# Reading the interface of a minibinder for a DUF433 protein

The target is a DUF433 domain-containing protein from Planctomycetia, or possibly one domain of it: MSTEPRTPHTKFAHIAATPGIVGGEPRVSGTRIRVRDVVAVRDLQAATPEEIATIYYPHLSLAQVYAALAYYEDHRQEIDSLKEEEATFIADMRRSKPPYLDVGEGE

The starting binder has 74 residues: NIIEILKEYLEMIKKENPKYARFLDIFIGFLELYEEGIPAFVYSKEEVELILDKFVSSYIELKKKKKKKKKKKQ

Backbone model:
Amino acid sequence: MSTEPRTPHTKFAHIAATPGIVGGEPRVSGTRIRVRDVVAVRDLQAATPEEIATIYYPHLSLAQVYAALAYYEDHRQEIDSLKEEEATFIADMRRSKPPYLDVGEGE
Amino acid sequence: NIIEILKEYLEMIKKENPKYARFLDIFIGFLELYEEGIPAFVYSKEEVELILDKFVSSYIELKKKKKKKKKKKQ
């Protein structure tokens, strides 16, 4: 039985997710640069992978940049959900005190 | 020295509110990149200022509440 249609056996070299490191988000291994950060530079600065590795994150190799972008393409829903969770958290901060301050207060 | 303050705050809250602590951990990571001169574009300048103000203010309020409790024990 082939594994090609579901999940390639290819590991995402250069990508790690570790509890307690940038909230456990997928990131470039050995750095605090998340997959989301690389995607954000690409989209918000209209940056090519080469520009990301030379201008924005010059201590990332081009291979690391491509790995982050490839991870995003295979895990769009996961990464986009993390973005939405943080956007919701920031919106909540704008309106009220964080929930941790008064845990039992009108939850 | 703000990063050290926020790391202290993280330790104070991570058991009671792990989801909130996760976002604080993420923000600390961003500040560490910023201190190293590494740009991140997921937060606007206004968002950075907002998040920082809210976390620091919450830390200060928590410290005030704990200080008041210690005084009342006398």

The site includes a helical stretch of the target from Glu85 to Arg94, loops around Gly23 and Arg32, and a patch around Tyr56 and Tyr57. The binder meets it with helices 2 and 3 and the loop connecting them. Every structure and binding effect here comes from computation, with nothing measured. Each candidate carries mutations in the binder and is compared with the parent, the best design so far.

## Helix 2 and the connecting loop

Provided Ile13→Met and Leu33→Phe are present, the binder's hold on the target is predicted to loosen sharply. Position 13, in helix 1, has no lasting target contact in either form. In helix 2, Phe33 lies against the target's Arg32 and Ile33, as leucine does. The binder's Asp25 gains contacts, including a salt bridge to that arginine, while its Pro39 stops nestling against target Tyr57. The ring may be too bulky, but the contacts don't clearly explain so large a loss.

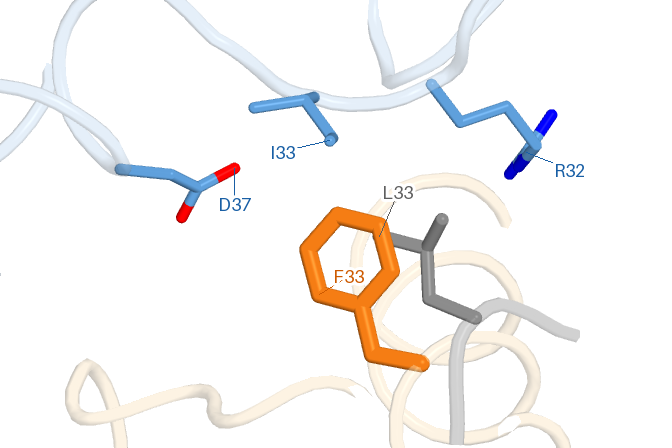
Leu33→Phe beside target Arg32, Ile33 and Asp37, with the old side chain gray, the new one orange and the target's residues blue. Here and below, any dashes link polar atoms that lie close in one sampled model; the text counts only contacts that most of the models share.

Scoring Val42→Ala with Glu61→Asn suggests better binding to the target. The loop's Val42 only grazes target Arg34, Arg36, Asp37 and Ala40, and alanine keeps just the light touch on Arg34 and Asp37. Position 61, in helix 3, stays out of the interface. A smaller side chain might let the loop settle more easily, though no new contact accounts for the gain. This candidate becomes the parent, carrying both mutations forward.

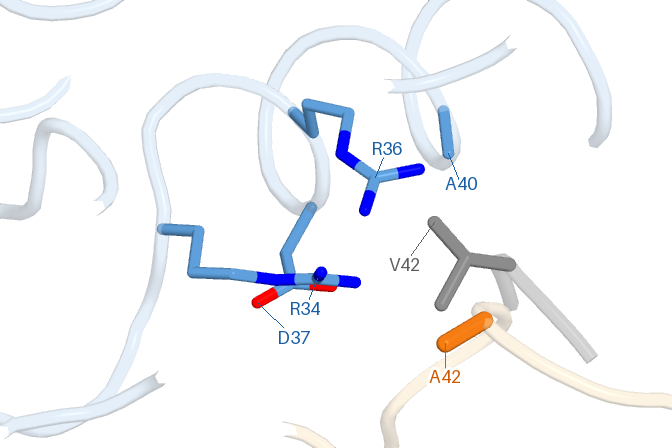
Val42→Ala near target Arg34, Arg36, Asp37 and Ala40.

## The charged side chains of helices 2 and 3

Arg22→Tyr with Glu47→Thr, compared with the parent, is predicted to reduce affinity greatly. In helix 2, Arg22 rests on target Gly23 and forms a salt bridge with target Glu85. Tyrosine keeps the glycine contact but trades the bridge for a hydrogen bond to target Glu25. In helix 3, Thr47 touches target Ile90 as glutamate does. The pose also shifts, costing the backbone hydrogen bond from binder Pro39 to target Tyr57, among other contacts. Losing the charge pair may be what unsettles it.

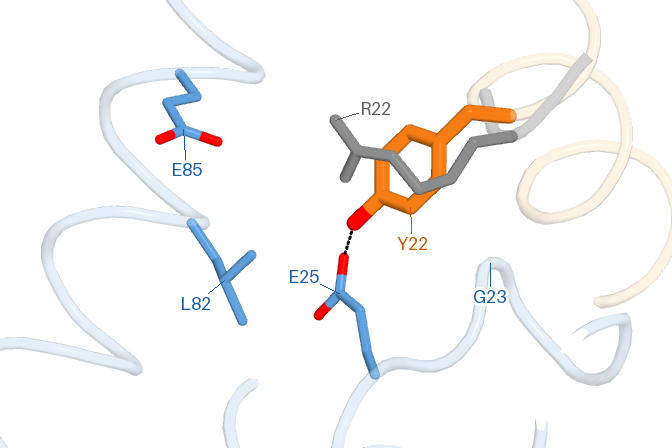
Arg22→Tyr with target Gly23, Glu25, Leu82 and Glu85.

Under Glu47→Asp and Lys68→Met, the computed affinity moves downward. Aspartate, one carbon shorter than glutamate, leaves target Ile90 and makes a salt bridge with target Arg94. Position 68, farther along helix 3, has no stable contact either way. The new bridge evidently isn't enough, perhaps because aspartate covers less nonpolar surface and is a poorer helix former.

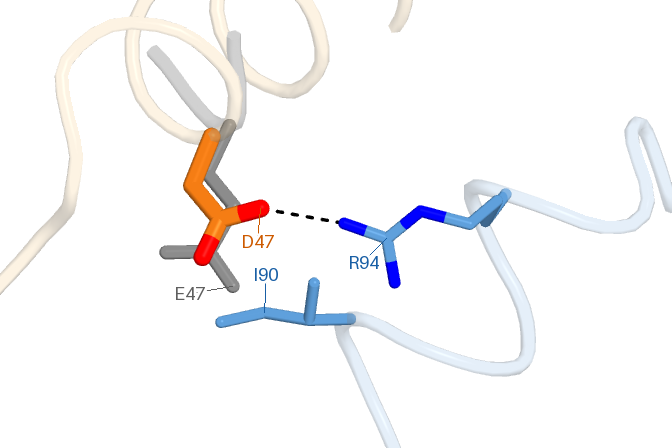
Glu47→Asp with target Ile90 and Arg94.

Here's my read on Arg22→Tyr with Glu36→Met: probably a large loss in predicted affinity. Tyr22 again swaps the bridge to target Glu85 for a hydrogen bond to target Glu25. At the end of helix 2, Met36 gives up glutamate's salt bridge to target Arg32 and finds no replacement. Two steep drops now share Tyr22, which casts suspicion on it, although neither tests it alone.

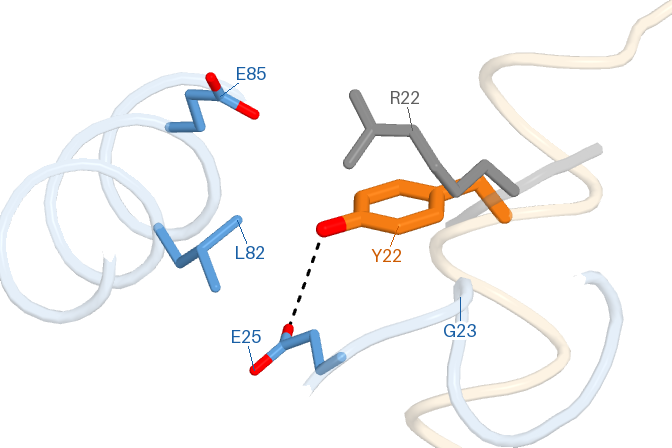
Arg22→Tyr among target Gly23, Glu25, Leu82 and Glu85.

For the binder in complex with the target, Glu32→Met with Ala40→Ser is modelled as an affinity-enhancing change. Met32, in helix 2, still lies along target Arg32, but glutamate's salt bridge to it is gone, as is the one from binder Glu36. In the loop, Ser40 keeps alanine's faint contact with target Tyr57 and also brushes target Asp37. Methionine may suit the hydrocarbon stem of the arginine, and those bridges appear dispensable. Either mutation could supply the gain, and both pass into the new parent.

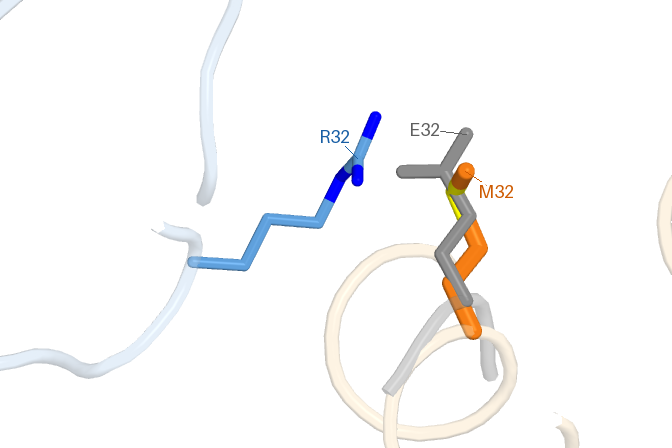
Glu32→Met alongside target Arg32.

## Along the target's Glu85 to Arg94 helix

With Asp25→Gly and Leu50→Tyr in place, the binder's grip is expected to weaken drastically. Asp25, in helix 2, touches target Gly20 and Gly23 and hydrogen-bonds to the Gly23 backbone. Glycine loses all of this and tends to destabilize helices. In helix 3, Leu50 leans on target Arg94, while tyrosine reaches Met93 too and hydrogen-bonds to the backbone of both. Meanwhile, binder Glu47 leaves target Ile90, and binder Lys54 loses its hydrogen bond to the Met93 backbone.

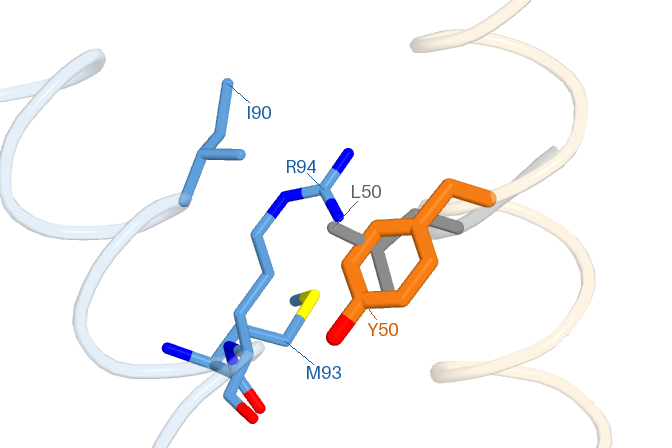
Leu50→Tyr with target Ile90, Met93 and Arg94.

Scoring Glu16→Leu with Leu50→Phe suggests essentially unchanged binding, so the parent stays. Leu16, in helix 1, drops glutamate's contact with target Val103. Phe50 covers target Met93 and Arg94, with the same losses at binder Glu47 and Lys54 that accompany tyrosine. A ring therefore seems tolerable at 50, which points to Gly25 as the likelier problem in the previous candidate, though tyrosine's hydroxyl could also matter.

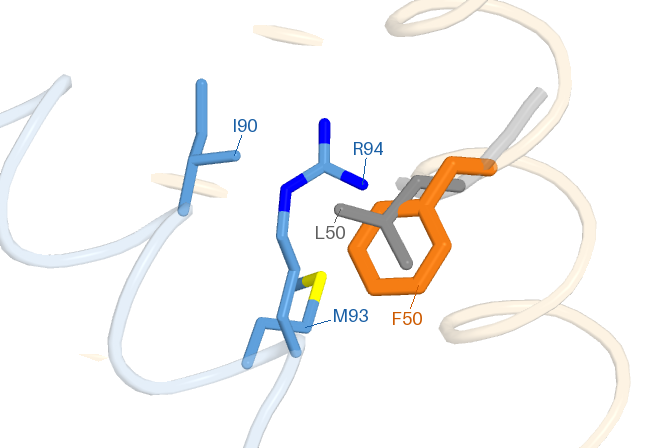
Leu50→Phe with target Ile90, Met93 and Arg94.

Relative to the parent, Phe23→Tyr with Glu46→Asp is predicted to preserve affinity. Phe23, in helix 2, sits against target Glu85, Glu86 and Phe89. Tyrosine keeps Glu86 and Phe89 but lets go of Glu85, and binder Asp25 loses some contact with target Gly23. Position 46, in helix 3, engages the target in neither form. The retained ring plausibly does the same job, and with no gain, neither mutation is kept.

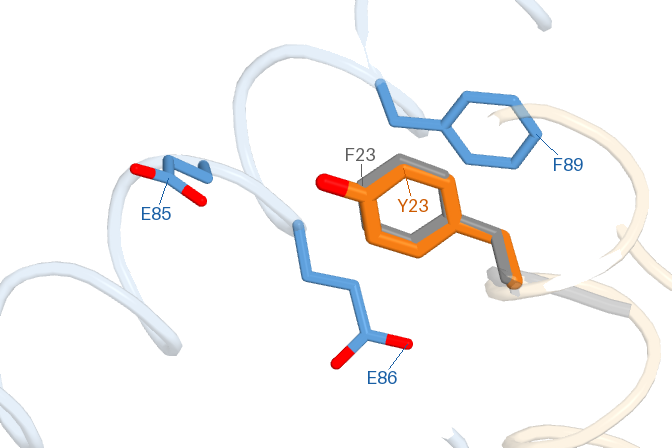
Phe23→Tyr against target Glu85, Glu86 and Phe89.

## Helix 1, the loop and helix 2

Under Glu16→Gln and Tyr43→Gln, predicted affinity falls steeply. In the parent, Glu16 touches target Val103, while the loop's Tyr43 hydrogen-bonds to target Glu86 and rests against both it and Ile90. The candidate yields no reliable pose, so its contacts can't be read. Since position 16 has already accepted leucine, I suspect Tyr43: glutamine can hydrogen-bond, but it lacks the ring's broad surface.

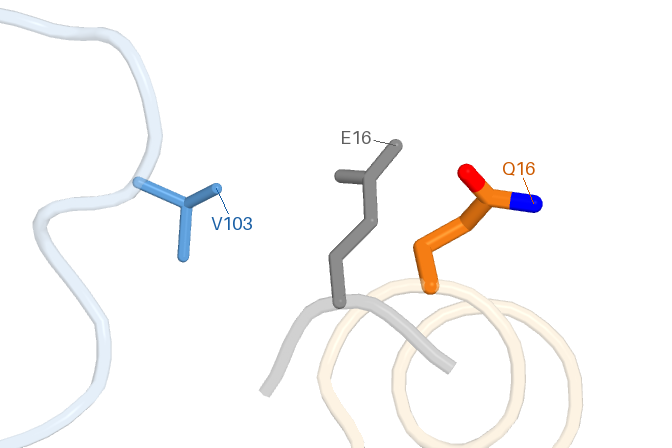
Glu16→Gln near target Val103, with the variant laid onto the parent's pose.

My read on Glu16→Leu with Ile38→Tyr is a probable loss in computed affinity. Leu16 again gives up target Val103. The loop's Ile38 fits against target Tyr57 and His59, and tyrosine keeps these while adding Pro58. Leu16 also appears in a neutral candidate, so the tyrosine is the likelier cause. Its bulk may suit this spot poorly, although the contacts show no obvious fault.

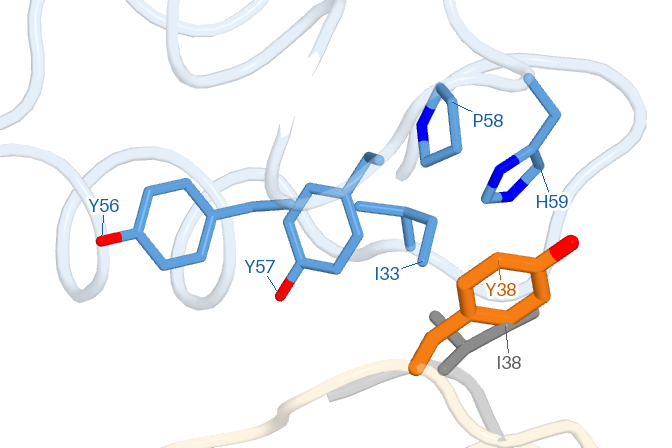
Ile38→Tyr among target Ile33, Tyr56, Tyr57, Pro58 and His59.

In the modelled complex, Arg22→Leu with Ser40→Ala is a strongly affinity-reducing change. Leucine still touches target Gly23 but cannot pair with Glu85, and the return to Ala40 removes the light contact with target Asp37. Binder Asp25 and Ile26 also lose contacts with target Gly20 and Gly23, respectively. The reversion may contribute, but aromatic and aliphatic replacements of Arg22 now both accompany large losses, suggesting that its charge matters.

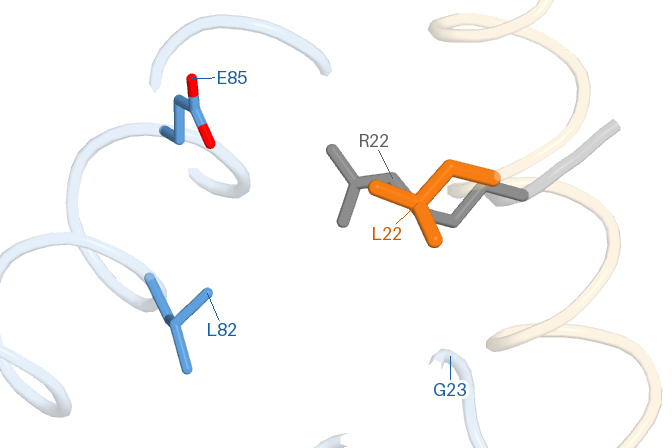
Arg22→Leu with target Gly23, Leu82 and Glu85.

## The nonpolar patches around Phe89 and Tyr56

Provided Tyr20→Ile and Lys54→Tyr are present, the binder's hold is expected to loosen. Tyr20, in helix 2, contacts target Phe89, Tyr100 and Leu101, whereas isoleucine makes no lasting contact. In helix 3, Tyr54 stays against target Met93 and reaches Pro98 and Pro99, but lacks lysine's hydrogen bond to the Met93 backbone. Gains elsewhere, including a hydrogen bond from binder Ser40 to target Asp37, apparently don't compensate. Either mutation could be responsible.

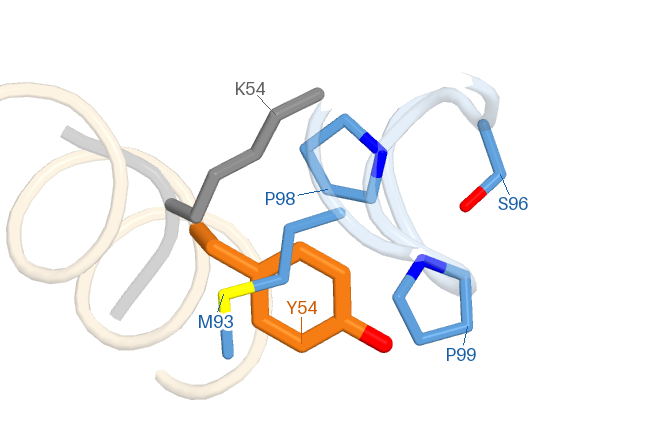
Lys54→Tyr with target Met93, Ser96, Pro98 and Pro99.

Scoring Glu36→Asn with Phe41→Met suggests poorer binding. Position 36 has no regular target contact in this parent or in the candidate. The loop's Phe41 sits against target Val41, Gln45 and Tyr56, and methionine adds Ala40 and Leu44 to these. Despite that wider reach, a flexible chain may fill the space less well than a rigid ring. Asparagine could also weaken the end of helix 2.

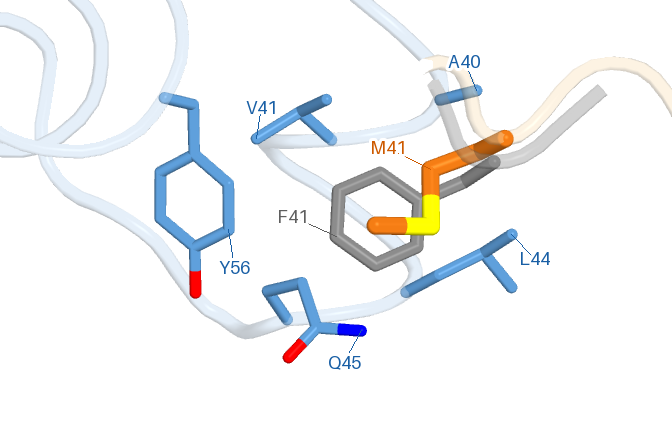
Phe41→Met among target Ala40, Val41, Leu44, Gln45 and Tyr56.

Compared with the parent, Phe23→Leu with Glu47→Lys is predicted to cut affinity severely. Leu23 keeps target Phe89 but no longer reaches Glu85 or Glu86. Lys47 still touches target Ile90, yet it puts a positive charge near target Arg94. Reduced coverage and charge repulsion are both plausible causes, and this pairing can't separate them.

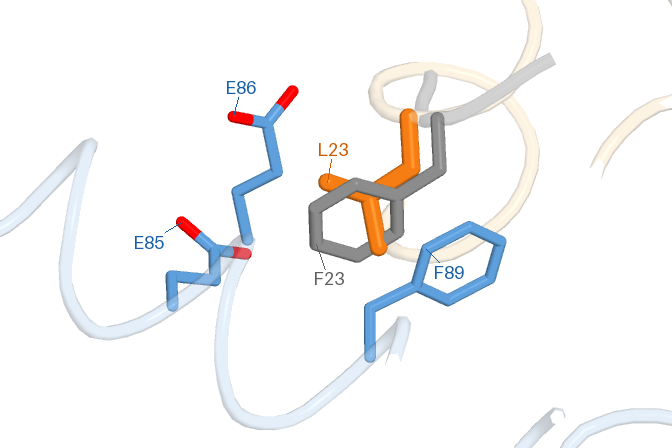
Phe23→Leu with target Glu85, Glu86 and Phe89.

Under Tyr20→Arg and Phe23→Met, the computed affinity hardly moves, and the parent stands. Arg20 merely skims target Phe89 and Met93, losing tyrosine's contacts with Tyr100 and Leu101. Met23 spans target Glu85, Glu86 and Phe89, just as phenylalanine does. Position 23 may thus need reach more than aromaticity. Tyr20 also looks replaceable, which shifts some suspicion for the earlier loss toward Tyr54, although isoleucine may simply suit position 20 less well.

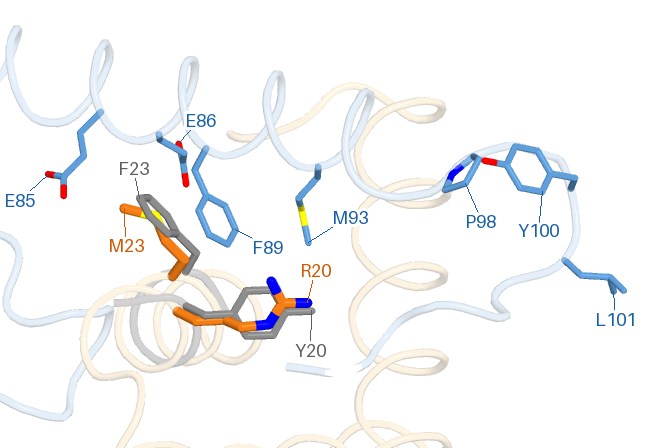
Phe23→Met and Tyr20→Arg with target Glu85, Glu86, Phe89, Met93, Pro98, Tyr100 and Leu101.

Here's my read on Pro39→Val with Leu50→Glu: probably a major loss in predicted affinity. The loop's Pro39 nestles against target Tyr56 and Tyr57, with a backbone hydrogen bond to Tyr57. Valine loses that bond and only grazes the tyrosines. Glu50 stays against target Arg94 and adds a salt bridge, while binder Glu47 leaves target Ile90 and binder Asp25 loses some contact with target Gly23. Proline's rigidity may hold the loop in shape, though the new charge at 50 could also carry a cost.

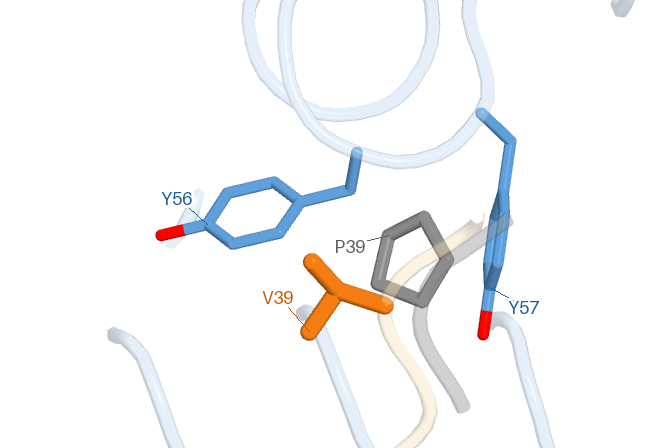
Pro39→Val beside target Tyr56 and Tyr57.

## What this target wants

The best design overall carries Glu32→Met, Ala40→Ser, Val42→Ala and Glu61→Asn. It is predicted to bind far better than the starting binder, with a confidently modelled interface.

Its sequence is: NIIEILKEYLEMIKKENPKYARFLDIFIGFLMLYEEGIPSFAYSKEEVELILDKFVSSYINLKKKKKKKKKKKQ

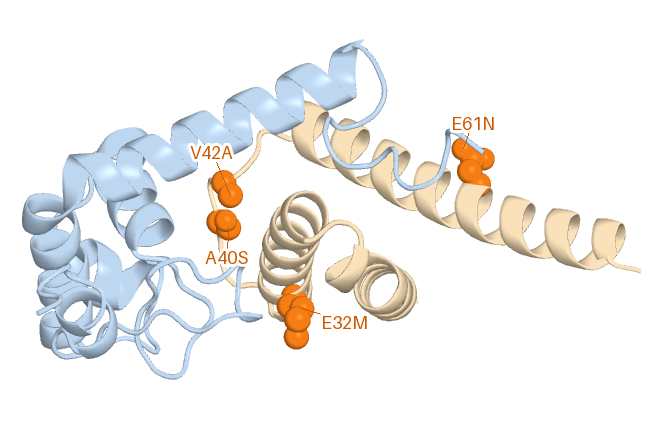
The whole final complex, with the target pale blue, the binder pale orange and the side chains that differ from the start as orange spheres.

Because the mutations come in pairs, each position's role remains an inference. On helix 2, the predictions favor a positive Arg22 facing target Glu85, Asp25 at the Gly23 backbone, and a long side chain at 23 (Phe, Tyr or Met) across target Glu86 and Phe89. Beside target Arg32, they favor the nonpolar Met32 and Leu33.

In the loop, they favor Ile38 and Pro39 against target Tyr57, aromatic Phe41 against Tyr56, and Tyr43 on Glu86 and Ile90, with small residues at 40 and 42. On helix 3, they favor Glu47 by target Ile90, Leu or Phe at 50 by Arg94, and Lys54 at the Met93 backbone. Binder Ile26, Ile51 and Phe55 also supply nonpolar contacts, but remain untested.

The predictions argue against removing the charge at 22, putting glycine at 25, adding rings at 33 or 38, or giving up the rings at 39, 41 and 43. They also discourage chasing contacts for their own sake: on this target, new salt bridges and wider reach repeatedly accompany weaker predicted binding.